# Substitutions in an antibody against acetyl-CoA carboxylase

The target is acetyl-CoA carboxylase from Paucilactobacillus nenjiangensis: MEETVLTKKVEEDSEIILTRLKVLFKPKSQHRYHIDVVNNIYGKSYNFFFDVYHDKKRERSYPLHSIFNYKIEYLEQVLKLVKQETNLSMAFRGFEGQKWTSGKLIQRKDTHDSQSKG

The starting antibody Fv, numbered sequentially along each chain: VH: EVQLLESGGGLVQPGGSLRLSCAASGFTFKLQTMSWVRQAPGKGLEWVSAIDYLDGSTYYADSVKGRFTISRDNSKNTLYLQMNSLRAEDTAVYYCAKLKGIGGYWGQGTLVTVSS VL: DIQMTQSPSSLSASVGDRVTITCRASQSIDDFLNWYQQKPGKAPKLLIYAADVLRSGVPSRFSGSGSGTDFTLTISSLQPEDFATYYCQQSYDISSLTFGQGTKVEIK

The predicted pose of the binder on its target:
């Protein structure tokens, strides 16, 4: 019975992230890009950043959006949609010891999507 | 309410040209990777071309490379397909579609007939 | 290009039957797989995206499963309105957003 059904709020949060990403993305040679998802345990939010690297050093980090629905299953729904729209790799910080709803540990880098094309 | 409205189809002779348009409304067009998909009479769906939302890169099926050009005008919420050097095998209904992410939006299609 | 192979190409079934359609990708596409339904004379309609996410408004008798190369669309109890052709489509490789050849479902 439990097919995943995305809510309108999930779609709205995802659109904000993708809109801000569109404004910030300026592809340059010898640059790498990824989305950094930070778990703010004290503020009870998931904070999204756009990170730009040059020569393996982080050159800049730009805020994208904050999610205040502080439930891992909600974050998973937003991530599922964002990942369908863009191939940028993701990193997860502040989730040490925490698990996805599947029971798998949240890895600092998403090794399934660690190869960035952008 | 999401709408994709194709136009510009018609009858054209082999070697001719057509320009298809797709007017979009009811969603944030500039955030969508958009595609053209065609369906020849009685046949399956064939992806034709896509344009990436983020960097505007364009992609084409081998059957149309060098002859077709996808473009978009985000200020007009409009997707385009310039079709040159048309062949009989290009005869199909052409759909404007969003094939990535949520929504799965499709227009009603516009018929292109290439016949002498 | 990533080749998408559907099986079977057509099938006939009775109302109430469980129907299974499979789709195989020529390389891993993770969960970047969509299922569409198309009725004669109409544009396709998205049923499932990301392999297993049901589009809002689609009946719960439709479900998707799979990851990597092998994917399945299931209709748990076939209804008369489910007479249609079904397509899978990969969204993993933006340079070629390929479709399967389609599966025609006929109701006896």
């Amino acid at each position: 019975m439990e097919e995943t059904v995305l809510t309108k709020k999930v779609e709205e949060d995802s659109e904000i992230i993708l809109t801000r990403l569109k404004v910030l993305f300026k592809p340059k040679s010898q640059h790498r890009y990824h989305i950094d998802v930070v778990n703010n345990i004290y503020g009870k939010s998931y904070n999204f950043f756009f990170d730009v690297y040059h020569d393996k050093k982080r050159e800049r980090s730009y805020p994208l959006h904050s999610i205040f629905n502080y439930k891992i299953e909600y974050l998973e729904q937003v991530l599922k949609l964002v990942k369908q729209e863009t191939n940028l790799s993701m990193a997860f910080r502040g989730f040490e010891g925490q698990k996805w709803t599947s029971g798998k540990l949240i890895q600092r880098k998403d090794t399934h999507d660690s190869q960035s094309k952008g | 309410e999401v709408q994709l409205l194709e136009s510009g189809g018609g009858l054209v002779q082999p070697g001719g040209s057509l320009r298809l348009s797709c007017a979009a409304s009811g969603f944030t067009f500039k955030l969508q990777t958009m595609s053209w998909v065609r369906q020849a009479p009685g046949k399956g769906l064939e992806w034709v071309s896509a344009i990436d939302y983020l960097d505007g890169s364009t992609y084409y099926a081998d059957s149309v490379k060098g002859r077709f050009t996808i473009s978009r005008d985000n200020s007009k919420n409009t997707l385009y397909l310039q079709m040159n050097s048309l062949r009989a095998e290009d005869t199909a209904v052409y759909y404007c579609a969003k094939l990535k992410g949520i929504g799965g939006y499709w227009g009603q299609g516009t018929l292109v007939t290439v016949s002498s | 290009d990533i080749q998408m192979t559907q099986s079977p190409s057509s099938l006939s079934a009775s109302v109430g039957d469980r129907v299974t359609i499979t789709c195989r990708a020529s390389q891993s596409i993770d969960d970047f797989l969509n299922w569409y339904q198309q009725k004669p004379g109409k544009a396709p309609k998205l049923l499932i995206y990301a392999a297993d996410v049901l589009r809002s408004g689609v009946p719960s008798r439709f479900s998707g499963s799979g990851s990597g190369t092998d994917f399945t669309l299931t209709i748990s109890s076939l209804q008369p309105e489910d007479f249609a052709t079904y397509y899978c489509q990969q969204s993993y490789d933006i340079s070629s957003l390929t479709f399967g050849q389609g599966t025609k479902v006929e109701i006896k």

Every structure and change in binding described here comes from a computational model, not from measurement.

## Heavy D55N/light D31T

The model suggests that heavy D55N/light D31T leaves affinity for the target lower than before. In the starting design, heavy D55 rests against target F25, and light D31 forms a salt bridge with target K80. Both substitutions remove a negative charge, and threonine cannot maintain that bridge. This is a plausible cost, but the mutant cannot be placed reliably on the target, so its contacts are unknown.

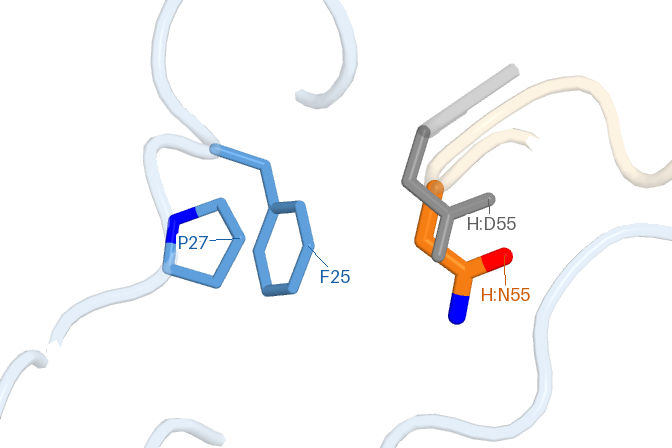
Heavy D55N near target F25 and P27, with the old side chain in gray, the new one in orange and target residues in blue. Throughout, dashed lines are the polar contacts of just the one model drawn; the discussion ignores those that don't recur across predictions.

## Heavy Y53S/D55W

Heavy Y53S/D55W, within CDR-H2, is predicted to strongly disfavor binding. Heavy Y53 originally lies against target K22 and hydrogen bonds to it through the backbone, while heavy D55 touches target F25. Removing one aromatic ring and adding a larger one nearby may reshape the loop too much, though there is no dependable pose to check this against.

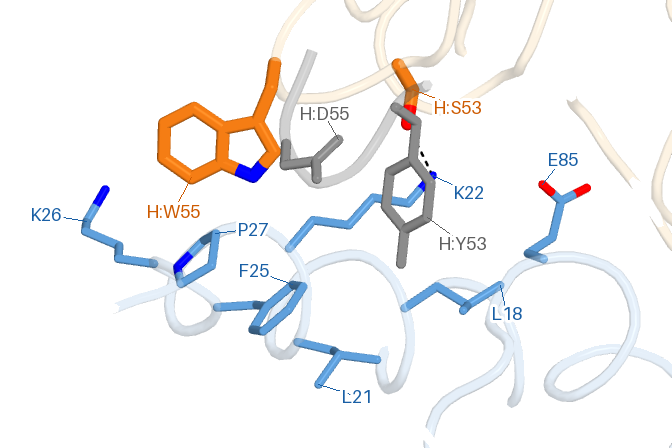
Heavy Y53S/D55W among target residues including L21, K22, F25 and P27.

## Heavy K98R/light D31T

Set against the running best, still the starting design, heavy K98R/light D31T has inferior predicted binding. Both original residues form salt bridges, heavy K98 with target E85 and light D31 with target K80. Arginine keeps the positive charge in a different shape, whereas threonine gives up the negative one. The model settles on no clear pose, and either substitution could be responsible.

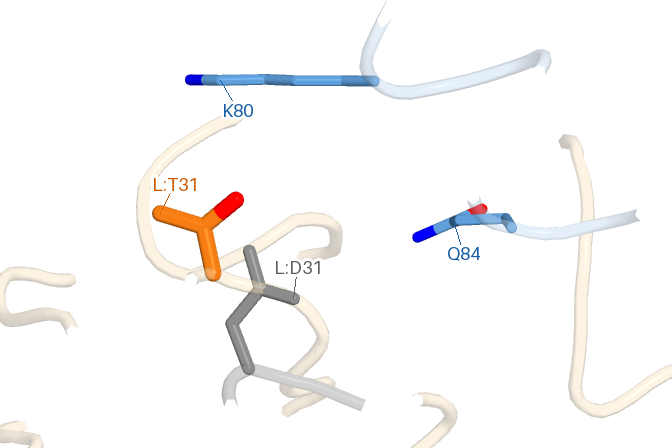
Light D31T beside target K80 and Q84.

## Heavy L54W/G101Y

Placed in the running best, heavy L54W/G101Y shifts computed binding sharply for the worse. Heavy L54 normally nestles against target L21, K22 and F25, while heavy G101 only grazes target Q84 and E85. Both replacements add bulk, and losing glycine also restricts the backbone of CDR-H3. Crowding is a reasonable guess, although the mutant's placement is too uncertain to show it.

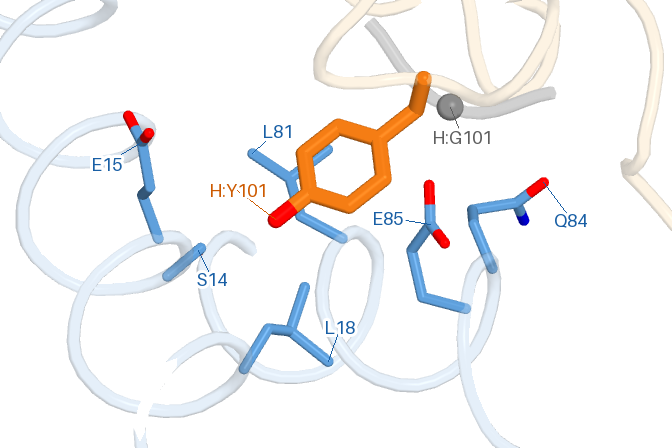
Heavy G101Y with target residues including L18, L81, Q84 and E85.

## Heavy Y53E/light D31Y

According to the model, heavy Y53E/light D31Y leaves affinity far lower than before. A glutamate near target K22 might look attractive, but it replaces the ring of heavy Y53, which already leans on that lysine. Meanwhile, tyrosine at light 31 cannot form the salt bridge to target K80. No trustworthy pose emerges to separate these effects, and the starting design remains the running best.

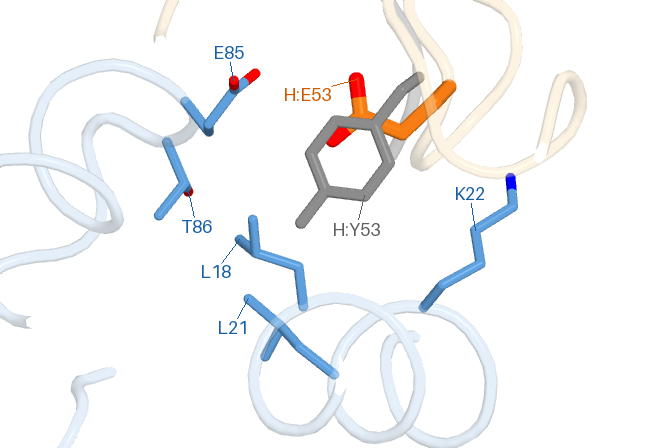
Heavy Y53E, laid onto the earlier design's pose, near target L18, L21, K22, E85 and T86.

## Heavy Y53I/L54I

Heavy Y53I/L54I favors binding in the prediction and becomes the running best. Heavy I53 still touches target K22 but lacks the earlier backbone hydrogen bond. Heavy I54 keeps target F25 while letting go of L21 and K22.

The antibody also shifts on the target. The backbone of heavy L31 now hydrogen bonds to target K22, heavy I102 meets target E15, and light Y49 hydrogen bonds to target E11. In exchange, heavy T28 and L31 lose their hold on target E15. The benefit may come from this reseating more than from either isoleucine's own contacts.

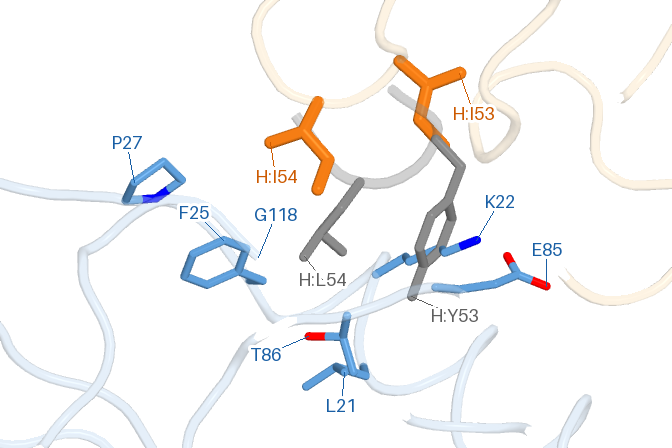
Heavy Y53I/L54I with target residues including L21, K22, F25 and P27.

## Heavy Q32H/light D93N

Compared with the new running best, heavy Q32H/light D93N is modelled as a far inferior binder. Neither original residue touches the target consistently. Afterward, heavy H32 just brushes target E85, and light N93 still has no lasting partner.

The pose moves, however, breaking the light D31 salt bridge to target K80, the light Y49 hydrogen bond to target E11 and the contact between heavy I102 and target E15. Residues that make no steady contact may still help position those that do.

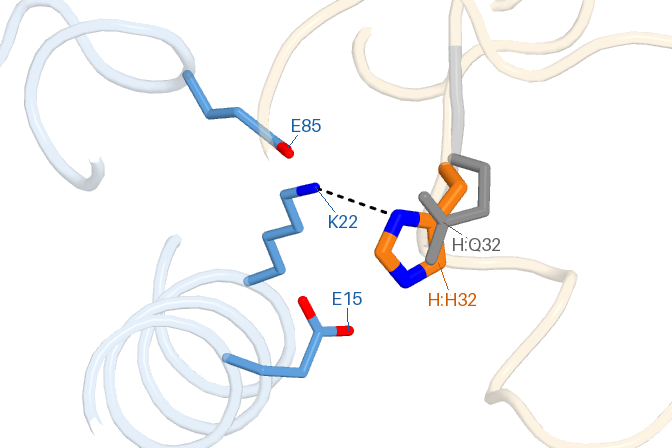
Heavy Q32H near target E15, K22 and E85.

## Heavy I53Y/light F32K

Introduced into the running best, heavy I53Y/light F32K shifts predicted binding favorably, and both substitutions are carried forward. Heavy 53 returns to tyrosine and stays against target K22. Light F32 lies across target K83 and Q84, whereas the lysine replacing it touches only Q84. Elsewhere, heavy I54 reaches target P27, and light A50 loses its packing against target K80.

A flexible side chain with a polar tip may suit this polar stretch of helix better than a phenyl ring, but the paired changes prevent crediting lysine alone.

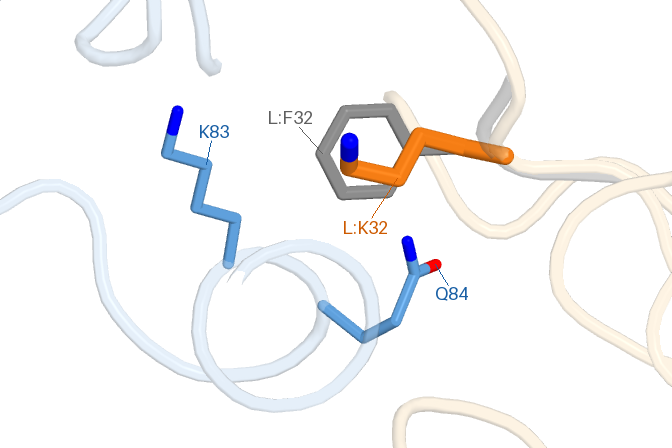
Light F32K beside target K83 and Q84.

## Light Y92Q/I94D

The model puts the affinity of light Y92Q/I94D below that of the running best. Both original CDR-L3 residues only skim target K117. In the mutant, light Q92 has no stable contact and light D94 makes a glancing one with target K22. As the pose shifts, heavy I102 loses its contact with target S14 and its backbone hydrogen bond to target E85, so the cost may be paid on the other antibody chain.

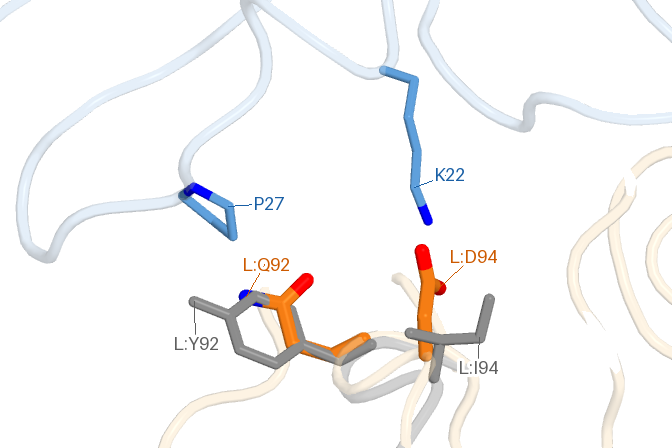
Light Y92Q/I94D near target K22 and P27, with the old binder laid onto the new pose.

## Light Y49R/S95T

Light Y49R/S95T is expected to disfavor binding heavily. Although it is a framework residue, light Y49 hydrogen bonds to target E11 and presses against both E11 and L81. Arginine could in principle pair with the glutamate, yet it finds no steady contact, and the antibody adopts a different pose. Light 95 gives up only a faint touch on target K117, which makes the lost tyrosine the likelier cause.

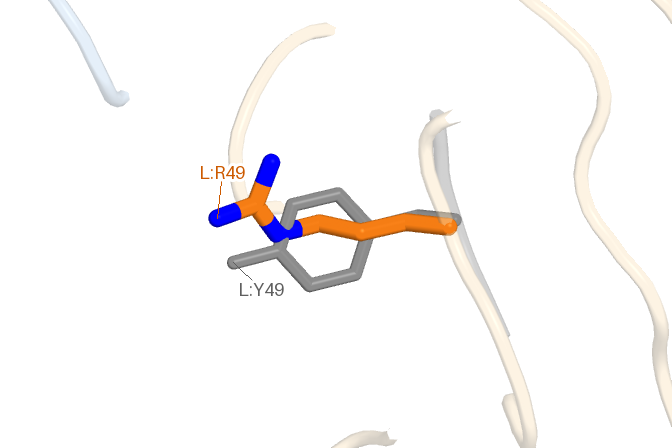
Light Y49R, with the old binder laid onto the new pose and no target residue close enough to draw.

## Light Y49L/S95G

Next to the running best, light Y49L/S95G shows inferior computed binding. Leucine preserves the hydrophobic contact with target L81 but has no hydroxyl to offer target E11, and light G95 loses the faint contact with target K117.

New hydrogen bonds link heavy Q32 to target K22 and light K32 to the backbone of target K83, while light A50 settles against target K80. These apparently fail to offset the losses, which also include heavy I54 against target P27, light K32 against target Q84 and the heavy I102 backbone bond to target E85.

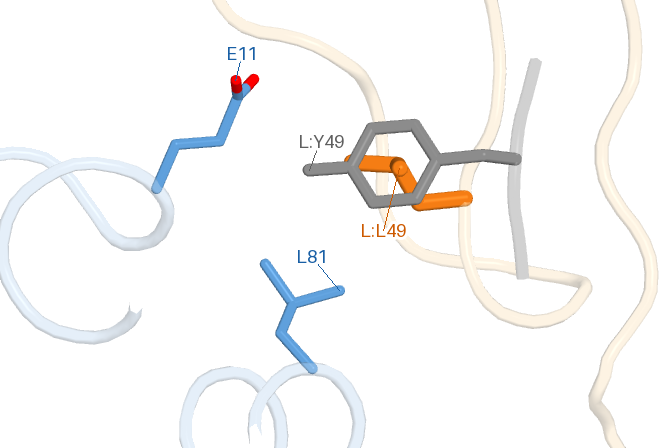
Light Y49L beside target E11 and L81.

## Light K32L/D93E

In the running best, light K32L/D93E produces a large unfavorable shift in modelled binding. Leucine does not keep the lysine's contact with target Q84, and light E93 loses the aspartate's marginal contact with target K117. The pose slips, removing hydrogen bonds from light D31 to target Q84 and from the light A50 backbone to target K80. This fits a preference for a polar residue at light 32, although light 93 may matter too, since the earlier mutant that changes it also fares much worse.

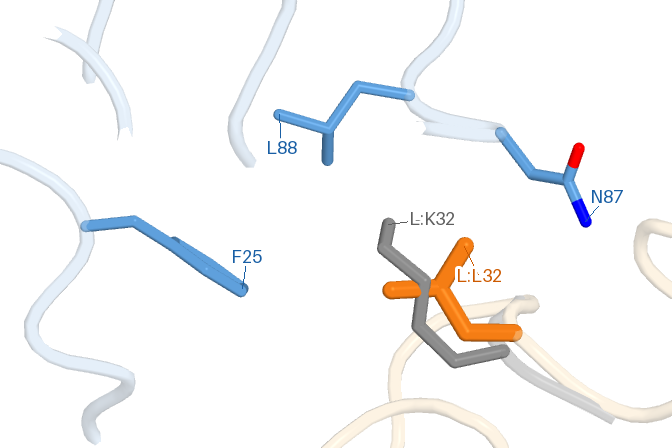
Light K32L with target F25, N87 and L88, the old binder laid onto the new pose.

## Heavy Y53F/light K32F

The model suggests that heavy Y53F/light K32F lowers affinity. Both substitutions remove polar groups, and the antibody docks differently. Heavy 53 leaves target K22 for L18 and E85, while light 32 leaves target Q84 for F25, N87 and L88. Both rings find partners, but the new arrangement seems a poorer fit overall.

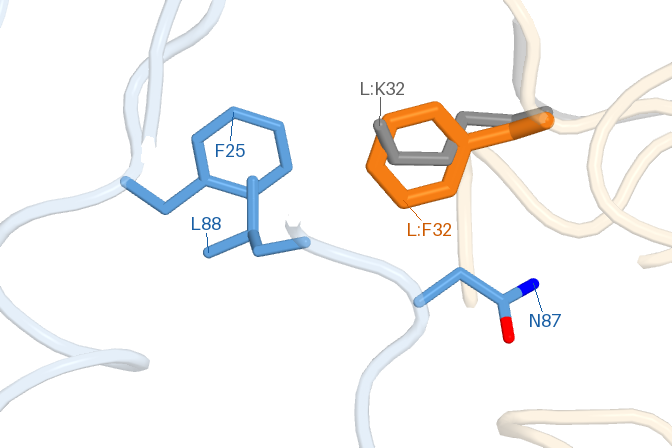
Light K32F with target F25, N87 and L88, the old binder laid onto the new pose.

## Heavy I102V/light D31Q

Heavy I102V/light D31Q is predicted to disfavor binding. Valine retains the isoleucine's contacts with target E11, E15 and L81 and its backbone hydrogen bond to E85, but no longer reaches target S14. Light Q31 merely grazes target K80 and Q84, where aspartate makes a salt bridge and a hydrogen bond, respectively.

Light A50 also loses its backbone bond to target K80. Heavy Q32 gains a hydrogen bond to target K22, and light S56 engages target K8 and E11, apparently without making up for the missing charge and shorter side chain.

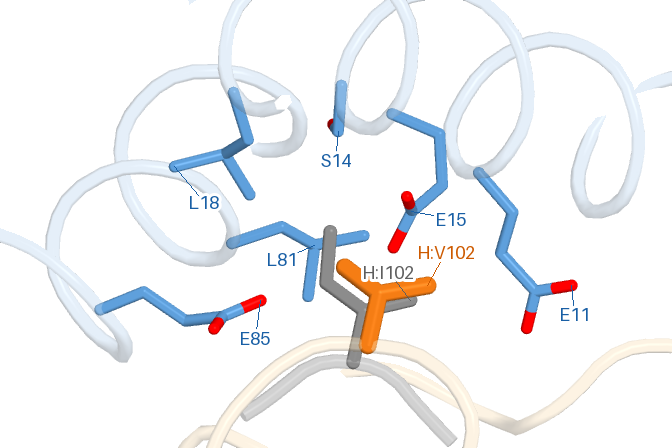
Heavy I102V among target E11, S14, E15, L18, L81 and E85.

## The overall best: heavy L54I/light F32K

The best design comes from the heavy I53Y/light F32K mutant and differs from the start only by heavy L54I/light F32K. It is predicted to bind far better than the starting antibody, with moderate confidence in the modelled interface.

Its sequence is: VH: EVQLLESGGGLVQPGGSLRLSCAASGFTFKLQTMSWVRQAPGKGLEWVSAIDYIDGSTYYADSVKGRFTISRDNSKNTLYLQMNSLRAEDTAVYYCAKLKGIGGYWGQGTLVTVSS VL: DIQMTQSPSSLSASVGDRVTITCRASQSIDDKLNWYQQKPGKAPKLLIYAADVLRSGVPSRFSGSGSGTDFTLTISSLQPEDFATYYCQQSYDISSLTFGQGTKVEIK

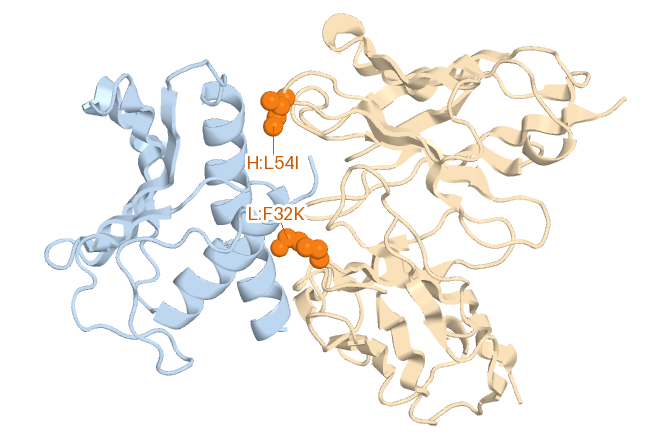
The whole final complex, with the target in pale blue, the binder in pale orange and the heavy L54I/light F32K side chains as orange spheres.

## What this target wants from a binder

On the light chain, the predictions favor aspartates at 31 and 52 to pair with target K80, supported by light A50 and V53 along the same helix. They favor lysine at light 32 beside target Q84, and tyrosine at light 49, which offers both a ring for target L81 and a hydrogen bond for target E11.

On the heavy chain, they favor medium-sized hydrophobic side chains: I102 against target E11, S14, E15 and L81, I54 against target F25 and P27, and L31 against target T19 and K22. At heavy 53, tyrosine and isoleucine both appear in improved designs, each lying against target K22.

Because the substitutions come in pairs, preferences at single positions remain inferences. With that caution, the predictions argue against neutralizing light D31, replacing light Y49, making light 32 hydrophobic or adding large aromatics at heavy 54, 55 and 101. They also suggest leaving CDR-L3 alone: it hardly meets the target, yet every mutant that alters it is predicted to bind less well.